# Fitting a helical minibinder to a lipocalin-like sheet

A β-sheet that displays aromatic rings among charged and polar side chains poses a chemical problem: a binder has to cover the rings without leaving the neighbouring polar groups cut off from water and short of partners. The target here, a lipocalin-like domain-containing protein from Bacilli, presents such a surface to a 69-residue minibinder. All structures and outcomes below come from a computational model, so they are plausible predictions that no measurement has confirmed.

Target sequence: MVLKSDLNLLNWTETEPVHSIAQATAEYSIEGEFNGILHSNYTIFYSEYNKEDIHKSTSTFIGYSFFESSDSKLVDSMFFEEKGIFAEGVTSGELKSKMANGNYFLEQGKMIITIEKKNS

Starting binder: MTDEEKKAILRQQIKEVVAELTGRRGEEGAAWFVDFKDRLSADPGASVQELQAFLRIARIALSVAKRRA

Backbone model:
Amino acid sequence: MVLKSDLNLLNWTETEPVHSIAQATAEYSIEGEFNGILHSNYTIFYSEYNKEDIHKSTSTFIGYSFFESSDSKLVDSMFFEEKGIFAEGVTSGELKSKMANGNYFLEQGKMIITIEKKNS
Amino acid sequence: MTDEEKKAILRQQIKEVVAELTGRRGEEGAAWFVDFKDRLSADPGASVQELQAFLRIARIALSVAKRRA
Repeated sequence: MVLKSDLNLLNWTETEPVHSIAQATAEYSIEGEFNGILHSNYTIFYSEYNKEDIHKSTSTFIGYSFFESSDSKLVDSMFFEEKGIFAEGVTSGELKSKMANGNYFLEQGKMIITIEKKNS
Repeated sequence: MTDEEKKAILRQQIKEVVAELTGRRGEEGAAWFVDFKDRLSADPGASVQELQAFLRIARIALSVAKRRA
């Protein structure tokens, strides 16, 4: 069963790239079929960096995140490894854990996150 | 301080946070963090930035566990 929610950026802090590599901290709300806060830390590898307009930048990223669940009975809190791509102002990514797999992407102007719990 | 000295400090801090998290969540509840801590400790190529990222996320998880205790 796939659960679907909105992913909303609450906070983003990013270092200036050094040798095209930056570090970022993010927090997102997740609201929908599962709910909570996603706390993420990324390493970003820029192939194109535009300081004046970050939306013209292109990168890949990897990271770690912790999903702080609002309702443990529905979906428990869990740790994810993340990886993804940022290009043309659009982010998409994958989340992997022992308990679930997920991804996020832009759909009709909204960022959508989905997860699917793994069977044991 | 050299990068290797920073890594040693970070690895110790990670060990301590994951140990406390294990105490609060149990071995099963902290297994993911323990596995990743061990993988990062075994990887001489792990960067300062990667260790810092994991430490930050582990500290958030610990903070959540404390709030829900």

The binder lays helices 2 and 3 across the target's Tyr64, Phe66 and Phe79, and forms salt bridges with the target's Glu68, Glu81 and Lys98. Each step makes one substitution in the template, meaning the best design so far, and is judged against it.

## The aromatic patch and its surroundings

Problem: The binder's Ile57 sits in the middle of helix 3. What does I57F do?

Solution: Predicted affinity decreases, and the template keeps isoleucine. Ile57 nestles among the target's His39, Ser40, Asn41, Tyr64, Ser65, Phe66 and Phe79, whereas the phenylalanine variant cannot be placed reliably. A rigid ring is probably too large for so enclosed a space.

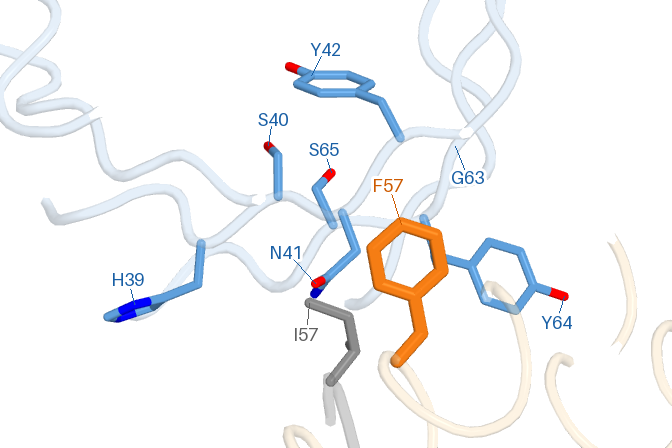
I57F, with the old side chain in gray, the new one in orange and target residues, including His39, Asn41 and Tyr64, in blue. Here and below, any dashes link polar atoms that lie close in one sampled model; some don't hold up in repeat predictions, and the text doesn't count them.

Problem: How does the design respond when L40K puts a charge on binder helix 2?

Solution: It ranks about the same, so leucine stays. Leu40 only grazes the target's Tyr64, and lysine finds no lasting partner. The binder's Asp35 loses its salt bridge to target Lys98, and its Phe36 loses contact with target Glu81, at no evident net cost.

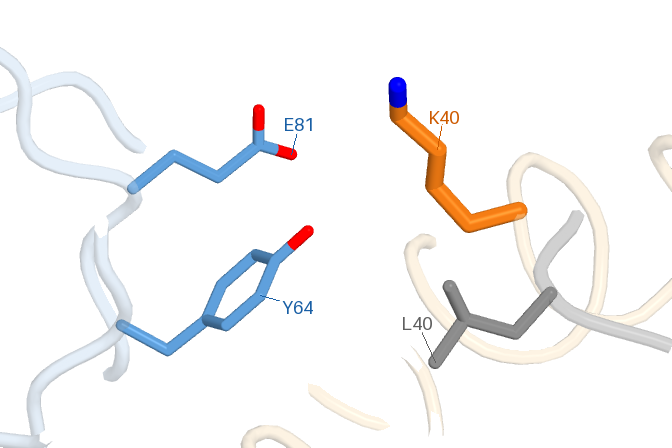
L40K beside the target's Tyr64 and Glu81.

Problem: A61Q lengthens a side chain on binder helix 3. How does it fare?

Solution: The variant ranks lower and is set aside. Ala61 rests against the target's Phe66, and with glutamine the model finds no dependable binding arrangement. The helix likely runs too close to that ring to admit a long polar group.

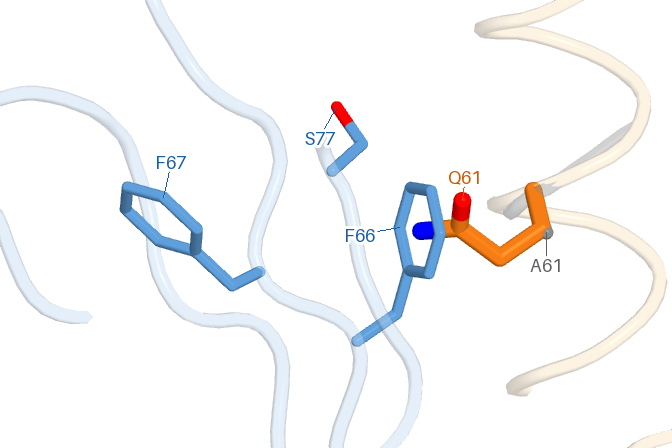
A61Q laid onto the earlier design's pose, with the target's Phe66, Phe67 and Ser77.

Problem: What follows when E50Q turns an acid on binder helix 3 into an amide?

Solution: Predicted affinity increases, and this variant becomes the template. Glu50 packs against the target's Tyr64 and hydrogen-bonds to it, while Gln50 merely brushes it, so local contacts do not explain the gain. Removing a charge beside the aromatic patch may help, as may a new salt bridge from binder Arg25 to target Asp76.

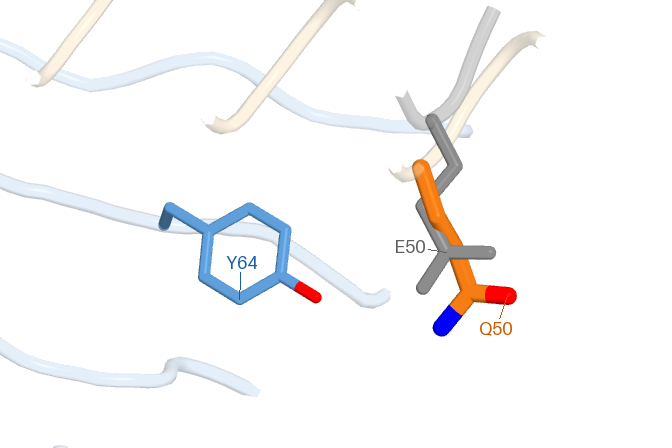
E50Q next to the target's Tyr64.

## The polar rim and the target's Tyr64

Problem: R25E reverses a charge on binder helix 1. Which way does the ranking go?

Solution: The design ranks lower, and arginine is retained. The salt bridge to the target's Asp76 disappears, and glutamate, which that acid would be expected to repel, makes no stable contact. The binder's Arg68 also loses its hydrogen bond to the backbone of target Ser69.

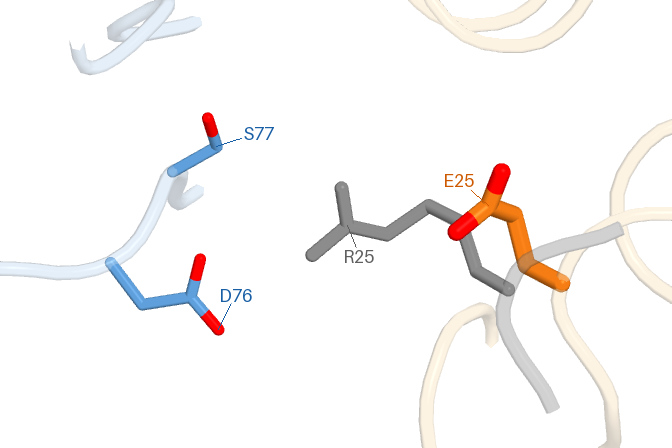
R25E near the target's Asp76 and Ser77.

Problem: Near the end of binder helix 3, what is the effect of R68Q?

Solution: Predicted affinity decreases, leaving the template as it is. Arg68 hydrogen-bonds to the backbone of the target's Ser69, a residue that glutamine hardly reaches. The shorter side chain seems unable to maintain the bond.

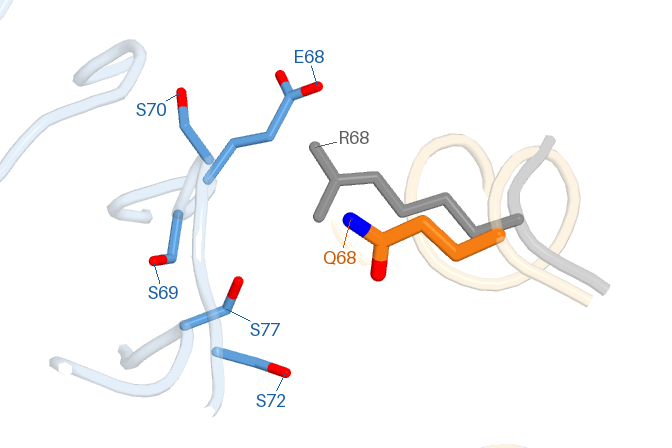
R68Q with the target's Glu68, Ser69, Ser70, Ser72 and Ser77.

Problem: Q50V exchanges the binder's amide for a small, branched hydrocarbon. How does it compare?

Solution: Valine ranks lower and is not kept. It packs against the target's Tyr64 more than glutamine does, but the binder's Ile57 loses contact with target His39. Closer packing at one spot may shift how the rest of the helix sits.

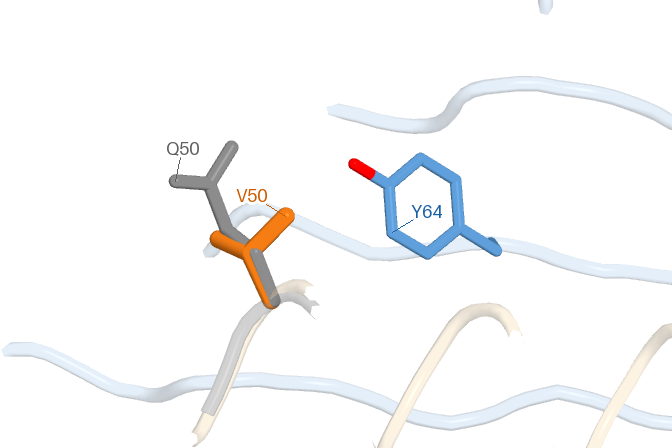
Q50V alongside the target's Tyr64.

Problem: What happens when R56S shortens a side chain on binder helix 3?

Solution: Predicted affinity is essentially unchanged, and Arg56 stays. In this template arginine leans on the target's Asn41, while serine makes only glancing contact. That packing apparently contributes little.

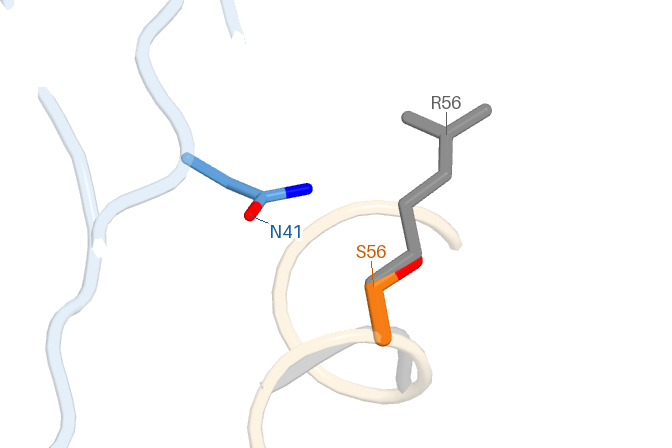
R56S beside the target's Asn41.

Problem: Q50L gives binder position 50 a nonpolar side chain close to glutamine in size. What is the result?

Solution: Predicted affinity decreases sharply, so glutamine remains. Its light contact with the target's Tyr64 gives way to a complex too uncertain to interpret. Together with the valine result, this suggests that greasiness alone brings no advantage here.

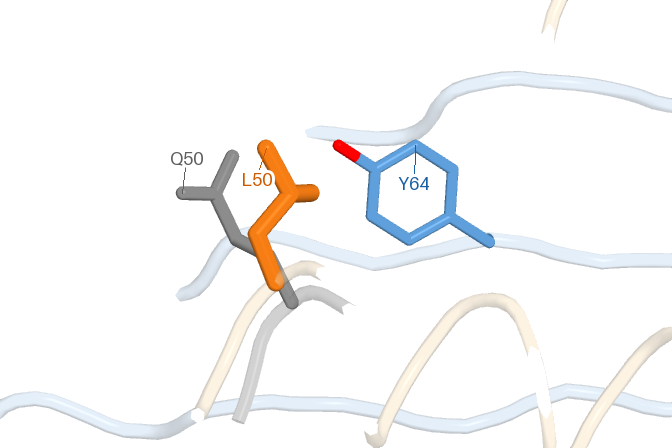
Q50L with the target's Tyr64.

## The contact faces of helices 2 and 3

Problem: The binder's Val64 lies near both a ring and an acid on the target. How does V64K rank?

Solution: It ranks far lower and is dropped. Valine sits against the target's Phe66 and Glu68, but the lysine variant has no trustworthy placement. Although lysine could in principle pair with Glu68, compact nonpolar cover for Phe66 probably matters more.

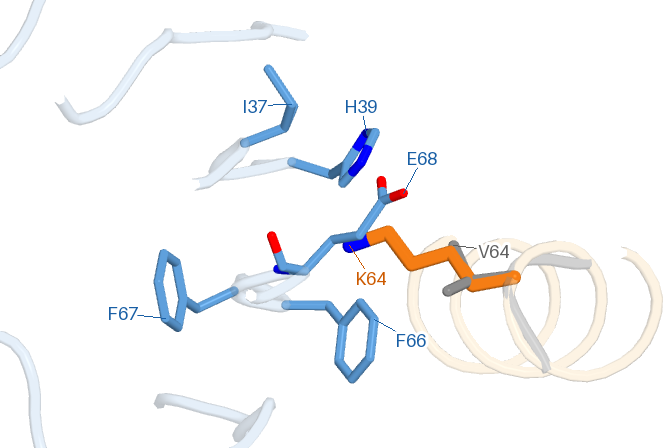
V64K laid onto the earlier design's pose, with target residues including His39, Phe66 and Glu68.

Problem: Just before binder helix 2, R25T introduces a short, neutral side chain. What does it change?

Solution: Predicted affinity decreases, and the template keeps Arg25. Threonine gives up the salt bridge to the target's Asp76 and gains no persistent contact. Since neutral and acidic replacements both rank lower, losing arginine is a likelier explanation than repulsion alone.

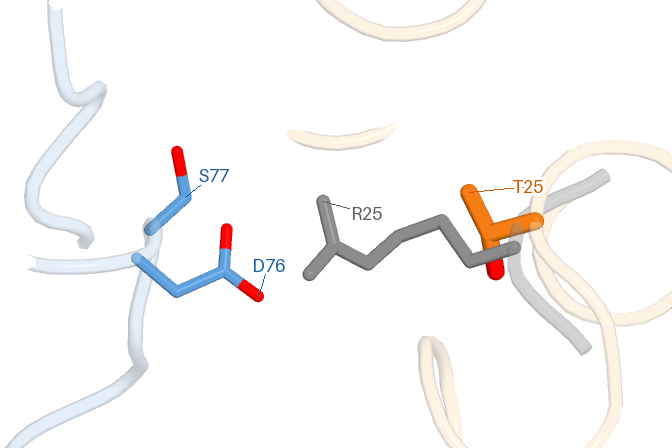
R25T near the target's Asp76 and Ser77.

Problem: W32D trades a large aromatic on binder helix 2 for a small acid. What does the model predict?

Solution: Predicted affinity increases greatly, making this the new template. Trp32 lies against the target's Phe79 and Lys98. Aspartate keeps both contacts, adds one with Ser97 and hydrogen-bonds to the Lys98 backbone. A small acceptor plausibly suits this polar, lysine-bearing loop better than a bulky ring. The gain comes even though binder Arg25 loses its bridge to target Asp76.

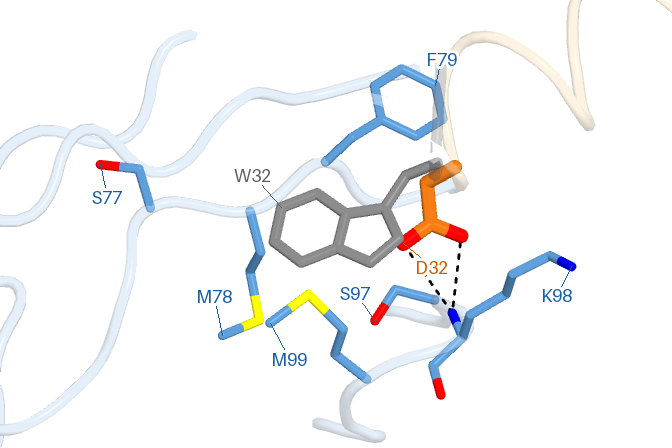
W32D among target residues including Phe79, Ser97 and Lys98.

Problem: On binder helix 3, I60N makes a side chain polar with little change in size. Where does it rank?

Solution: Far lower, so isoleucine stays. Both residues contact the target's His39, and the binder's Asp32 loses its contact with target Ser97, which hardly accounts for so large a drop. Perhaps the amide sheds water beside His39 without gaining a hydrogen bond in return.

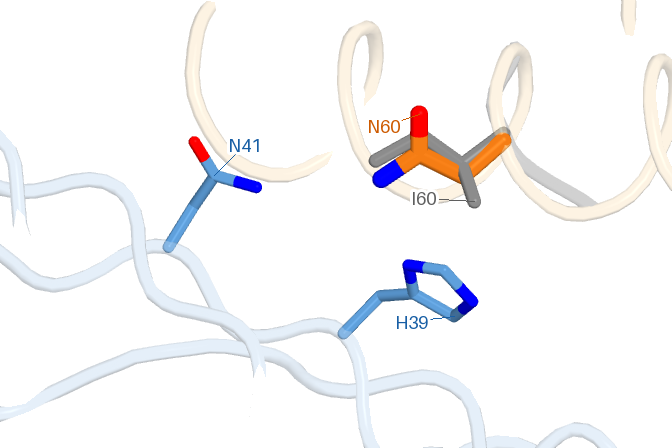
I60N with the target's His39 and Asn41.

Problem: F36V replaces a ring on binder helix 2 with a smaller aliphatic group. How does the design fare?

Solution: It ranks far higher and takes over as the template. Valine touches the same target residues as phenylalanine: Tyr64, Phe79 and Glu81. Elsewhere, binder Ala31 now meets target Lys98, and binder Arg68 gains a hydrogen bond to target Ser77. Less bulk may let the helices settle more snugly onto the sheet.

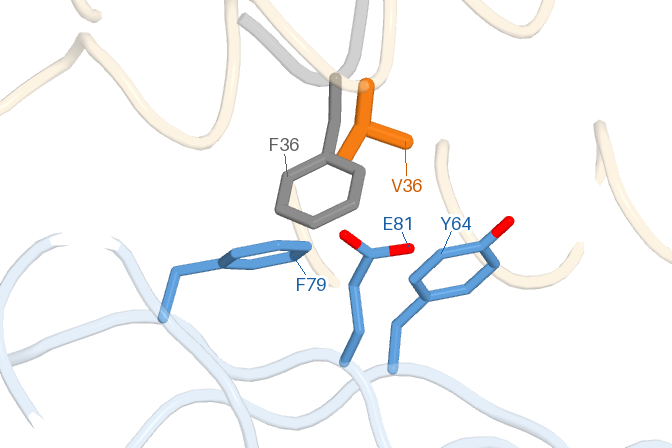
F36V facing the target's Tyr64, Phe79 and Glu81.

## The two ends of helix 3

Problem: In this template, what does R68T do at the tip of binder helix 3?

Solution: The ranking holds about level, and arginine stays. Arg68 hydrogen-bonds to the target's Ser77 and the backbone of Ser69, while threonine has no regular partner. The contacts do not explain why this loss is tolerated when R68Q ranks lower, though the two steps use different templates.

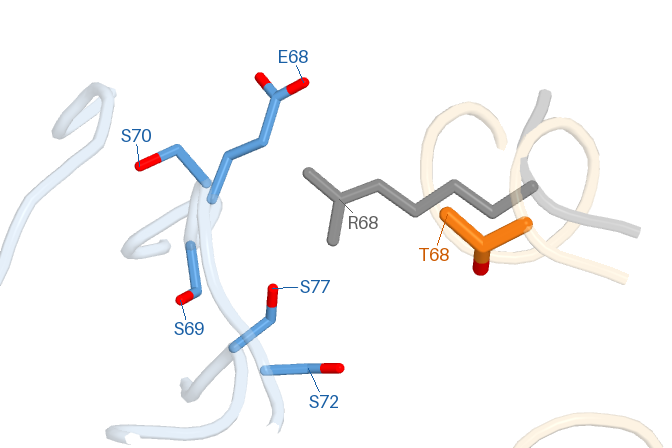
R68T with target residues including Ser69, Ser72 and Ser77.

Problem: With Asp32 and Val36 now in the binder, how does Q50V compare?

Solution: Predicted affinity is about the same, so the template keeps glutamine. Gln50 now both packs against the target's Tyr64 and hydrogen-bonds to it. Valine keeps only the packing, while binder Arg68 gains a hydrogen bond to target Ser72, which may compensate. The same substitution can thus be costly in one background and neutral in another.

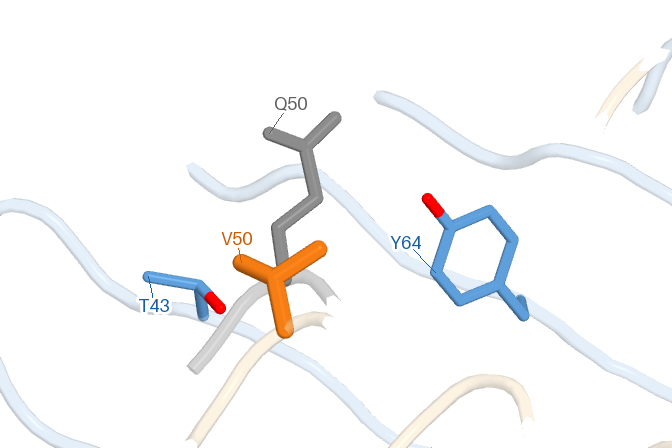
Q50V beside the target's Thr43 and Tyr64.

## The whole interface

The best design carries E50Q, W32D and F36V. It ranks far higher than the start, and its interface is predicted with confidence.

Final binder: MTDEEKKAILRQQIKEVVAELTGRRGEEGAADFVDVKDRLSADPGASVQQLQAFLRIARIALSVAKRRA

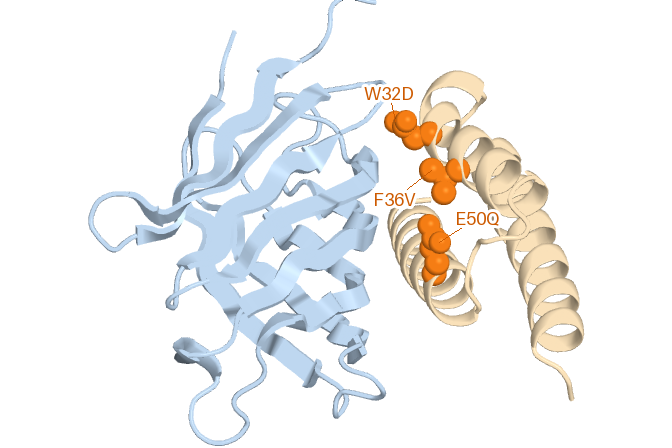
The final complex, with the target in pale blue, the binder in pale orange and the side chains that differ from the start as orange spheres.

The predictions favor a compact nonpolar stripe on binder helix 3: Ile57 at the centre of the sheet, Ile60 on target His39, and Ala61 and Val64 on target Phe66. They disfavor a ring at position 57 and the polar or charged replacements tried at 60, 61 and 64. The binder's Phe33 and Phe54 also cover the aromatic patch, although no step tests them.

On helix 2, the predictions favor smaller side chains matched to their surroundings: valine at 36 against the target's rings, and aspartate at 32 to accept a hydrogen bond from the backbone of target Lys98. Beside them, the binder's Asp35 and Arg39 form salt bridges with target Lys98 and Glu81.

At binder position 50, neutral, polar glutamine is preferred to glutamate and especially to leucine, while valine matches it only in the later template. Arginine is favored at 25, where it ends up against target Phe66 and hydrogen-bonded to the Ser77 backbone. Binder positions 40 and 56 tolerate the substitutions tried, and position 68 gives mixed results, so a hydrogen bond at the rim is not by itself a dependable guide to predicted affinity.